# Minibinder design against a Flavobacterium plasmid stabilization protein

The target was a plasmid stabilization protein from Flavobacterium sp., or possibly one domain of it, and the binder had 69 residues.

Target sequence: MEIIFMNSYLRALKKIKNADLILDLNKAIENVENAVTFSEILNVKKLSGFSNCYRIKVNNYRIGLVLDNNVITFVQFEHRKDIYKKFP

Starting design: QPNNRSIARLIRAYLSFLAYALDFLKSIAKAKKYFGGGDDDDDEDEVEEIFNSISDIAFDNLELEIKSQ

Here is the predicted structure of the unmutated complex.
């Protein structure tokens, strides 16, 4: 699958200061990178009220994803309490 | 927009480096605590300050590597 990373996602990565979170995030990106189909991606849920928005669970954090025409865009990364203030 | 597995691998390398650096700095702080420097809030602040500096440099390099793709 094709993968795009938005600047909003990249900037969120600067804030990470927990080694276990860093390692689990690394595994989540690798899982997306190695997936042939979207259904192979672990810990995914679709967001209600939006046709193409999903999230991946990573510990107490969430990756905000948009899926369009077999292209996955990483839009945001934030704590579960805050992610839906910024994404979608 | 160009996107490929090379950008994902650059991000994963960056994250792996940060995990290593953080664990290393915490190991140094733990050694100082064991040898009689323990319970010093300044040691924890130093770890965080050094890690933040390393993280900023590493992130700037990541951005340059991505732009070069």

The starting design met the target with two helices. On the first, binder Ile7, Ala8 and Ile11 lay against the target's strand residue Phe5, while binder Arg12, Leu15, Ser16 and Ala19 followed the target helix running from Ile22 to Glu33. On the second, binder Phe51 and Asn52 met target Lys17, and binder Phe59 rested on target Leu10 and Lys14.

All structures and binding effects described here were computed, not measured. Each variant was built on the best design so far, called the baseline, and compared with it.

## The first helix

The predicted effect of N3I with L15V was much weaker binding. Binder Leu15 had nestled against target Ile22, Leu25 and Asn26, whereas binder Asn3 had no lasting contact. Shortening the leucine may have left a hydrophobic gap, but the variant could not be placed reliably on the target, and the two mutations were not separated.

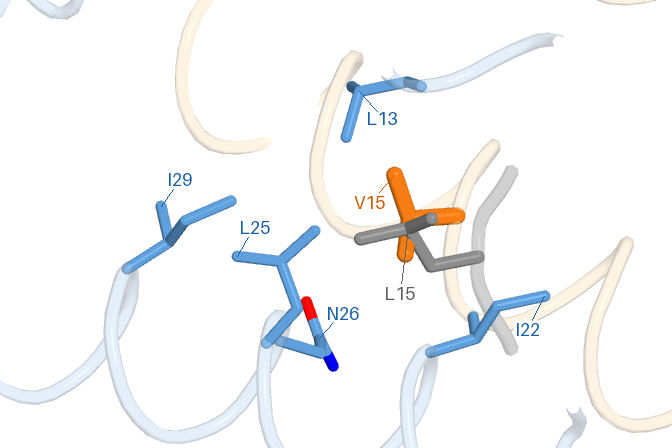
L15V beside target Leu13, Ile22, Leu25, Asn26 and Ile29, with the old side chain gray, the new one orange and target residues blue. These views use one predicted model apiece and draw its polar contacts as dashes; only those that persist from model to model count as bonds in the text.

With R12F, predicted binding deteriorated. Binder Arg12 had stretched across target Asn26, Ile29, Glu30 and Glu33, with a backbone hydrogen bond to Asn26 and a salt bridge to Glu33. Phenylalanine kept only packing against Asn26 and Glu30, and binder Ser16 also lost its hydrogen bond to Asn26. A rigid, nonpolar ring seemed a poor match for this largely polar surface.

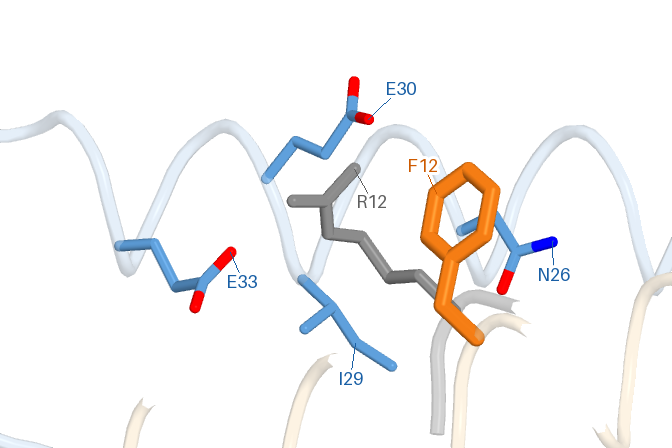
R12F with target Asn26, Ile29, Glu30 and Glu33.

Computationally, the binder carrying R5K bound comparably to the baseline. Binder Arg5 had only grazed target Glu33. Lysine kept the positive charge and hydrogen-bonded to that residue's backbone, with no evident benefit, so the starting design stayed in place.

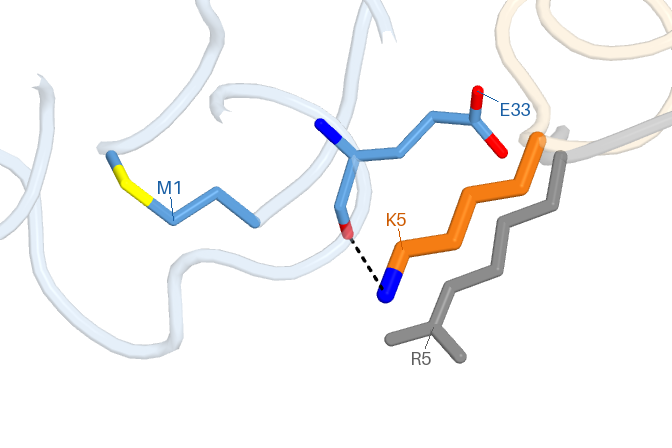
R5K near target Met1 and Glu33.

A8T was predicted to favor complex formation, and this variant became the baseline. Like the alanine, binder Thr8 touched target Phe5 and Glu33. Nearby, binder Arg12 added a hydrogen bond to target Asn26 and a salt bridge to Glu30, and binder Asn4 reached target Glu2, although binder Ile7 left Phe5. The slightly larger threonine may have seated the helix better, its methyl and hydroxyl suiting a spot between a ring and an acid.

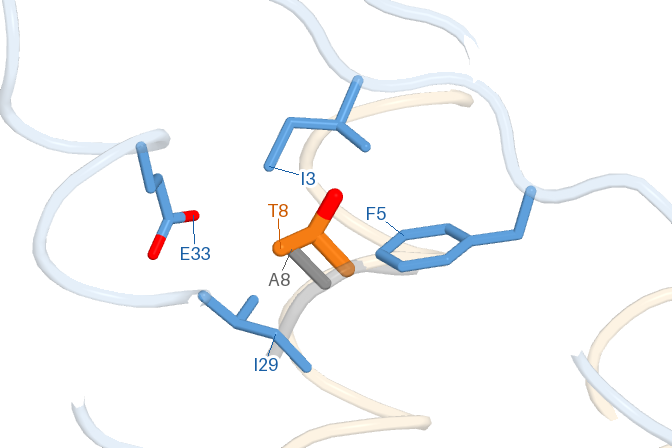
A8T among target Ile3, Phe5, Ile29 and Glu33.

## Contacts along both helices

Once F51W was made, the binder was expected to grip the target about as tightly as the baseline did. Binder Trp51 leaned on target Lys17 just as phenylalanine had, and binder Leu22 also reached that lysine. Either ring could presumably cover the lysine's hydrocarbon stem, and the larger one was not kept.

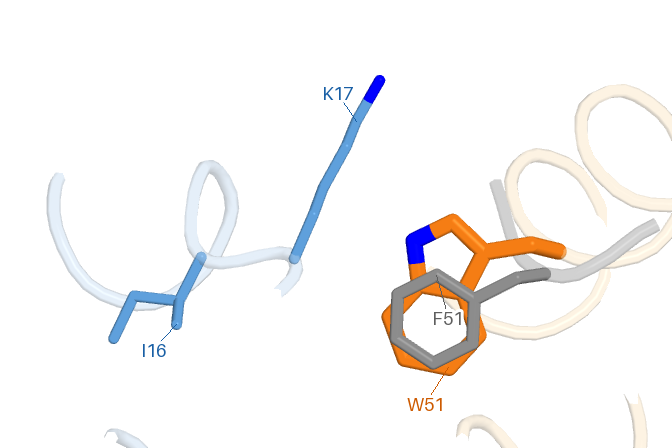
F51W beside target Ile16 and Lys17.

With F59L, the modelled binder bound the target far less readily. Binder Phe59 had covered target Leu10 and Lys14, whereas leucine touched Leu13 and Lys14 and let go of Leu10. A new salt bridge from binder Asp60 to target Lys14 did not compensate. Hydrophobicity alone seemed insufficient here, perhaps because a branched side chain could not span the surface as a flat ring did.

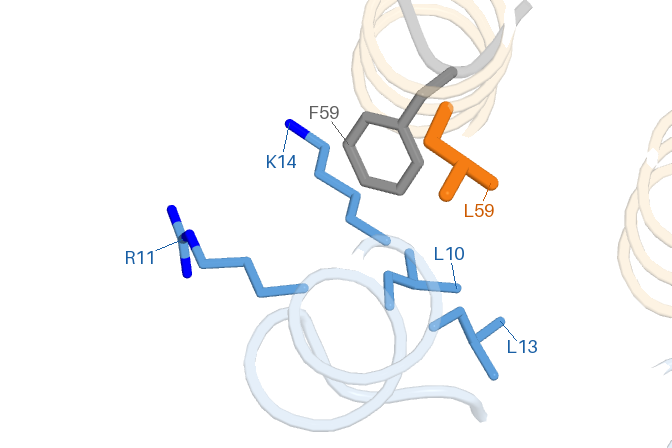
F59L with target Leu10, Arg11, Leu13 and Lys14.

The predicted effect of R12Q was neither stronger nor weaker binding, and arginine stayed. Binder Gln12 gave up the salt bridges to target Glu30 and Glu33 but retained the backbone hydrogen bond to Asn26 and the packing on Asn26 and Ile29. Those retained contacts, both disturbed by phenylalanine, may have mattered more than charge, though a new salt bridge from binder Glu48 to target Lys17 could have offset some loss.

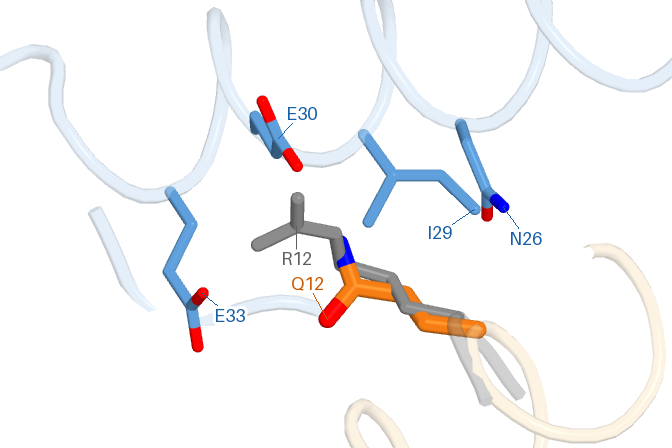
R12Q facing target Asn26, Ile29, Glu30 and Glu33.

For F51I with N52S, predicted binding deteriorated relative to the baseline. Binder Phe51 had rested against target Lys17, and binder Asn52 had hydrogen-bonded to it. Neither smaller replacement held a persistent contact. Losing this double hold on the lysine probably explained the decline, though the share of each mutation was unknown.

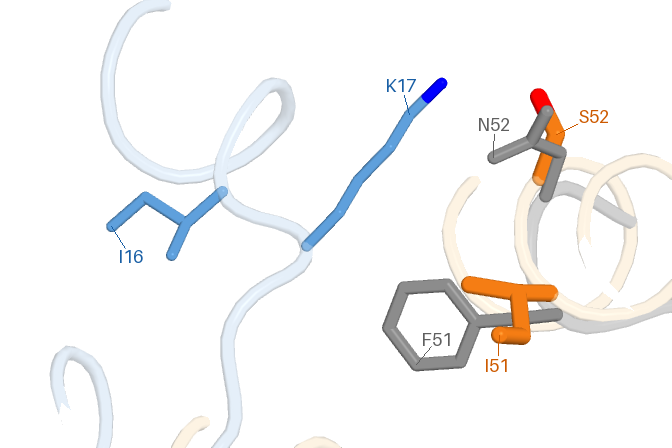
F51I and N52S near target Ile16 and Lys17.

Computationally, the binder carrying I11F and L22I bound much less favorably than the baseline. Binder Ile11 had touched target Phe5 and Leu10, and phenylalanine reached Tyr9, Leu13 and Ile29 as well. Binder Ile22 touched target Lys17 in place of Asn18 and kept target Ala19, while binder Leu15 lost target Leu25. The added contacts may have reflected crowding by the ring, but neither mutation was tested alone.

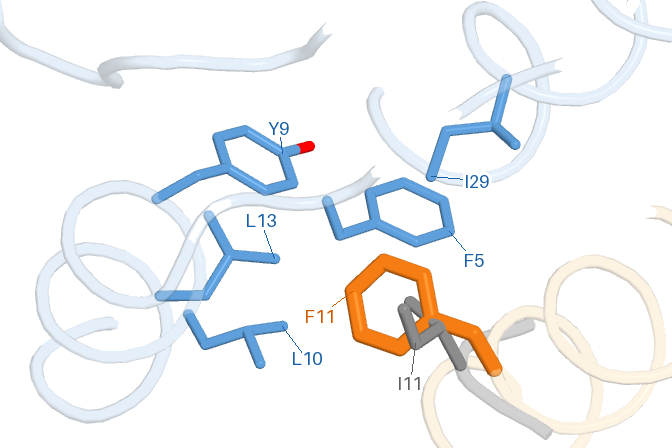
I11F among target Phe5, Tyr9, Leu10, Leu13 and Ile29.

F51Y with S68K was predicted to favor complex formation, and both were carried into the new baseline. Binder Tyr51 preserved the packing on target Lys17 and added a hydrogen bond to the backbone of target Ile16, presumably through its hydroxyl. Binder position 68 had no stable contact as either serine or lysine. Tyrosine was therefore the more plausible contributor, although no variant isolated it.

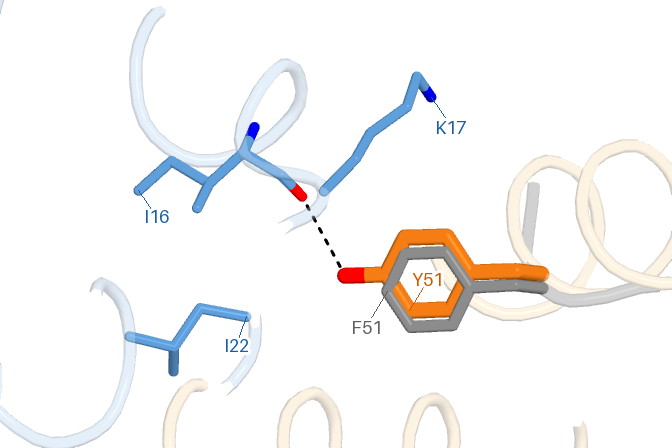
F51Y with target Ile16, Lys17 and Ile22.

## The first helix and the target's strand

Once R9K was made, the binder was expected to hold the target about as tightly as the baseline did. Binder Arg9 had merely brushed target Glu33, and lysine made no consistent contact. There was apparently little to lose at this edge, and arginine was retained.

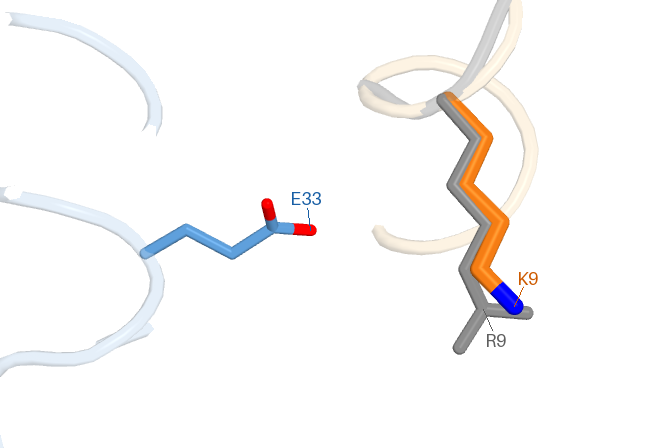
R9K near target Glu33.

With I11V, the modelled binder bound the target more readily, and this variant became the baseline. Binder Val11 kept both of isoleucine's partners, target Phe5 and Leu10, with one carbon fewer. Elsewhere, binder Ser55 gained a hydrogen bond to the backbone of target Lys14, while binder Leu15 lost target Leu25. A smaller hydrophobic residue may have let the helices settle more comfortably, consistent with the suspected crowding by phenylalanine.

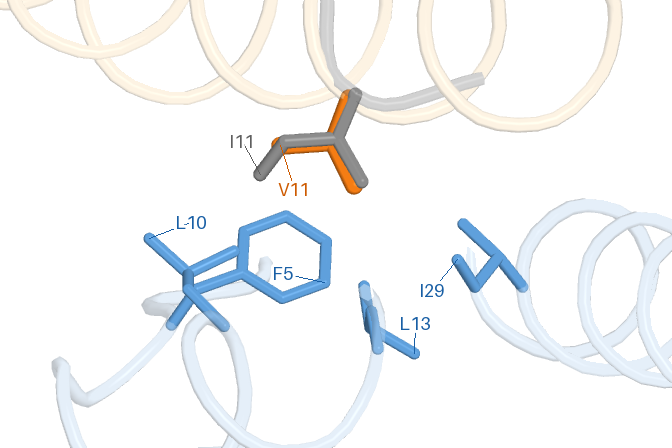
I11V among target Phe5, Leu10, Leu13 and Ile29.

When R5K was tried again on this baseline, the predicted effect was neither stronger nor weaker binding. Binder Arg5 had again only skimmed target Glu33, and this time lysine found no regular partner. The position seemed peripheral, and the mutation was set aside.

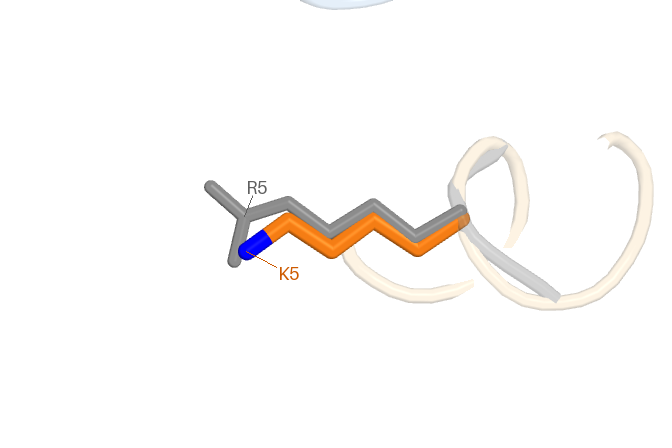
R5K, with no target residue near enough to be drawn.

## Polar edges

With N52Q, predicted binding persisted unchanged, and asparagine stayed. In this baseline, binder Asn52 made only glancing contact with target Lys17. The longer glutamine brushed both Lys14 and Lys17 on the target without engaging either firmly, so its extra reach apparently offered little.

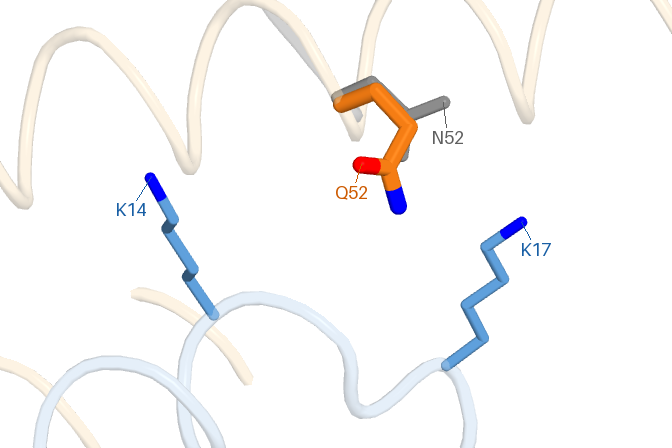
N52Q near target Lys14 and Lys17.

Computationally, the binder carrying Q1N and N4H bound comparably to the baseline. Binder Asn1 kept the backbone hydrogen bond to target Glu2 but lost glutamine's packing against it. Binder His4 preserved asparagine's hydrogen bond and packing with Glu2 and also touched target Ile4. The surviving hydrogen bonds may explain the tolerance, and neither mutation was adopted.

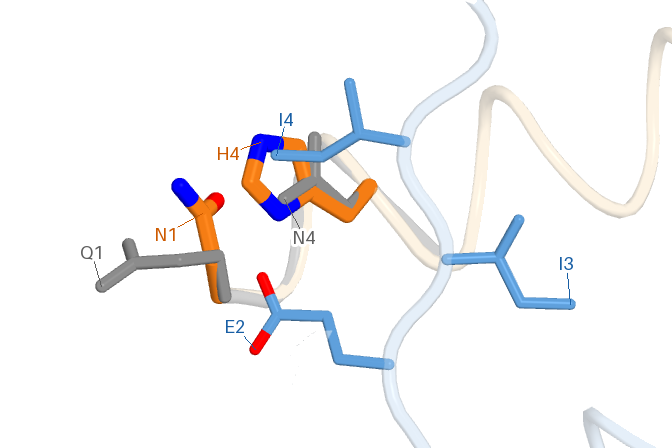
N4H and Q1N beside target Glu2, Ile3 and Ile4.

## The target's helical face

L15F was predicted to disfavor complex formation, and by a wide margin. Binder Leu15 had fitted against target Leu13, Ile22 and Asn26, and phenylalanine added Leu25 and Ile29. However, binder Val11 lost target Leu10, binder Glu48 lost its packing on target Lys17, and binder Ser55 lost its bond to target Lys14, while binder Asn52 regained one to Lys17. The ring may have wedged the surfaces apart. Together with the earlier valine variant, this suggested a site sized for leucine.

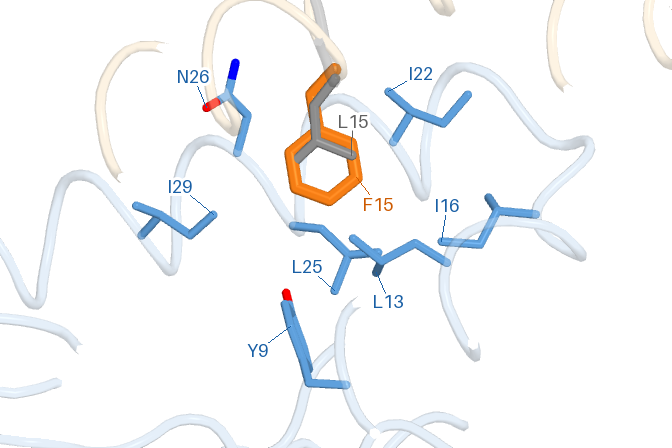
L15F among target Leu13, Ile22, Leu25, Asn26 and Ile29.

Once F59H was made, the binder was expected to grip about as tightly as the baseline did, and phenylalanine was kept. Binder His59 touched target Leu10, Arg11 and Lys14, as phenylalanine did in this baseline, and binder Tyr14 picked up target Leu13. Histidine is more polar than leucine yet was tolerated, which suggested that a flat ring mattered more here than hydrophobicity.

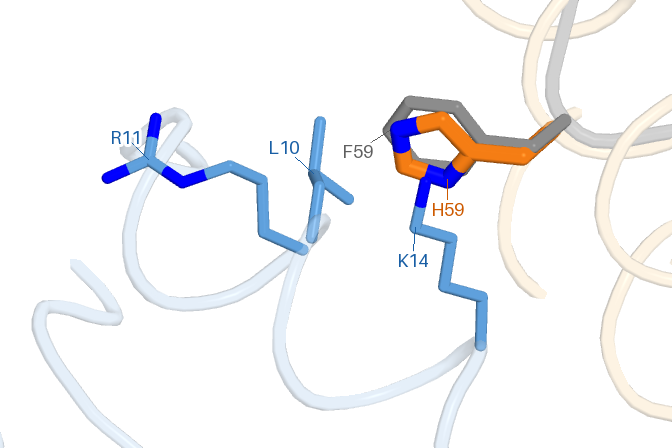
F59H against target Leu10, Arg11 and Lys14.

With R12N, the modelled binder bound the target less readily. Binder Asn12 lost arginine's hydrogen bonds and salt bridges and made only faint contact with target Asn26 and Ile29. Binder Arg9 formed a salt bridge to target Glu33, but binder Gln1 came away from target Glu2. Since glutamine, one carbon longer, had been tolerated, asparagine was probably too short.

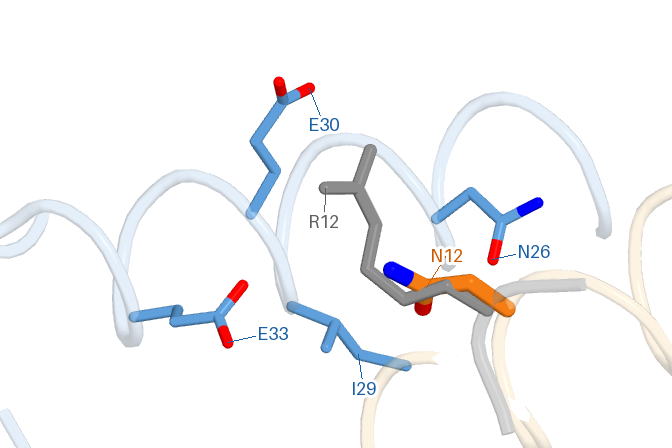
R12N with target Asn26, Ile29, Glu30 and Glu33.

## The resulting design

The best design carried A8T, I11V, F51Y and S68K. It was predicted to bind far better than the starting design, and its interface was modelled with confidence.

Final sequence: QPNNRSITRLVRAYLSFLAYALDFLKSIAKAKKYFGGGDDDDDEDEVEEIYNSISDIAFDNLELEIKKQ

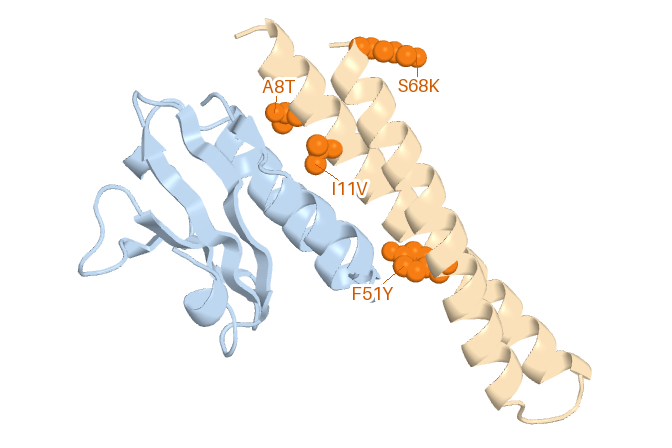
The whole final complex, with the target pale blue, the binder pale orange and side chains that differ from the start as orange spheres.

## What the predictions favored at this target

On the binder's first helix, the predictions favored close fit over bulk: threonine at 8 against target Phe5 and Glu33, valine at 11 against Phe5 and Leu10, and leucine at 15 against Leu13, Ile22 and Asn26. Binder position 12 called for a long, flexible, polar side chain, arginine or glutamine, lying along target Asn26 and Ile29.

On the second helix, they favored rings. Binder position 59 accepted phenylalanine or histidine over target Leu10, Arg11 and Lys14. Binder position 51 suited an aromatic residue against target Lys17, with tyrosine also able to bond to the Ile16 backbone. Binder Glu48 and Asp56 supported this side with salt bridges to target Lys17 and Lys14, respectively, though neither was varied. Conservative changes at binder positions 1, 4, 5, 9 and 52 made little predicted difference.

The predictions argued against phenylalanine at binder position 12 or 15, asparagine at 12 and leucine at 59. Phenylalanine at 11, valine at 15 and isoleucine at 51 were also suspect, though each was seen only alongside another mutation. Touching more target residues was no guarantee of better predicted binding.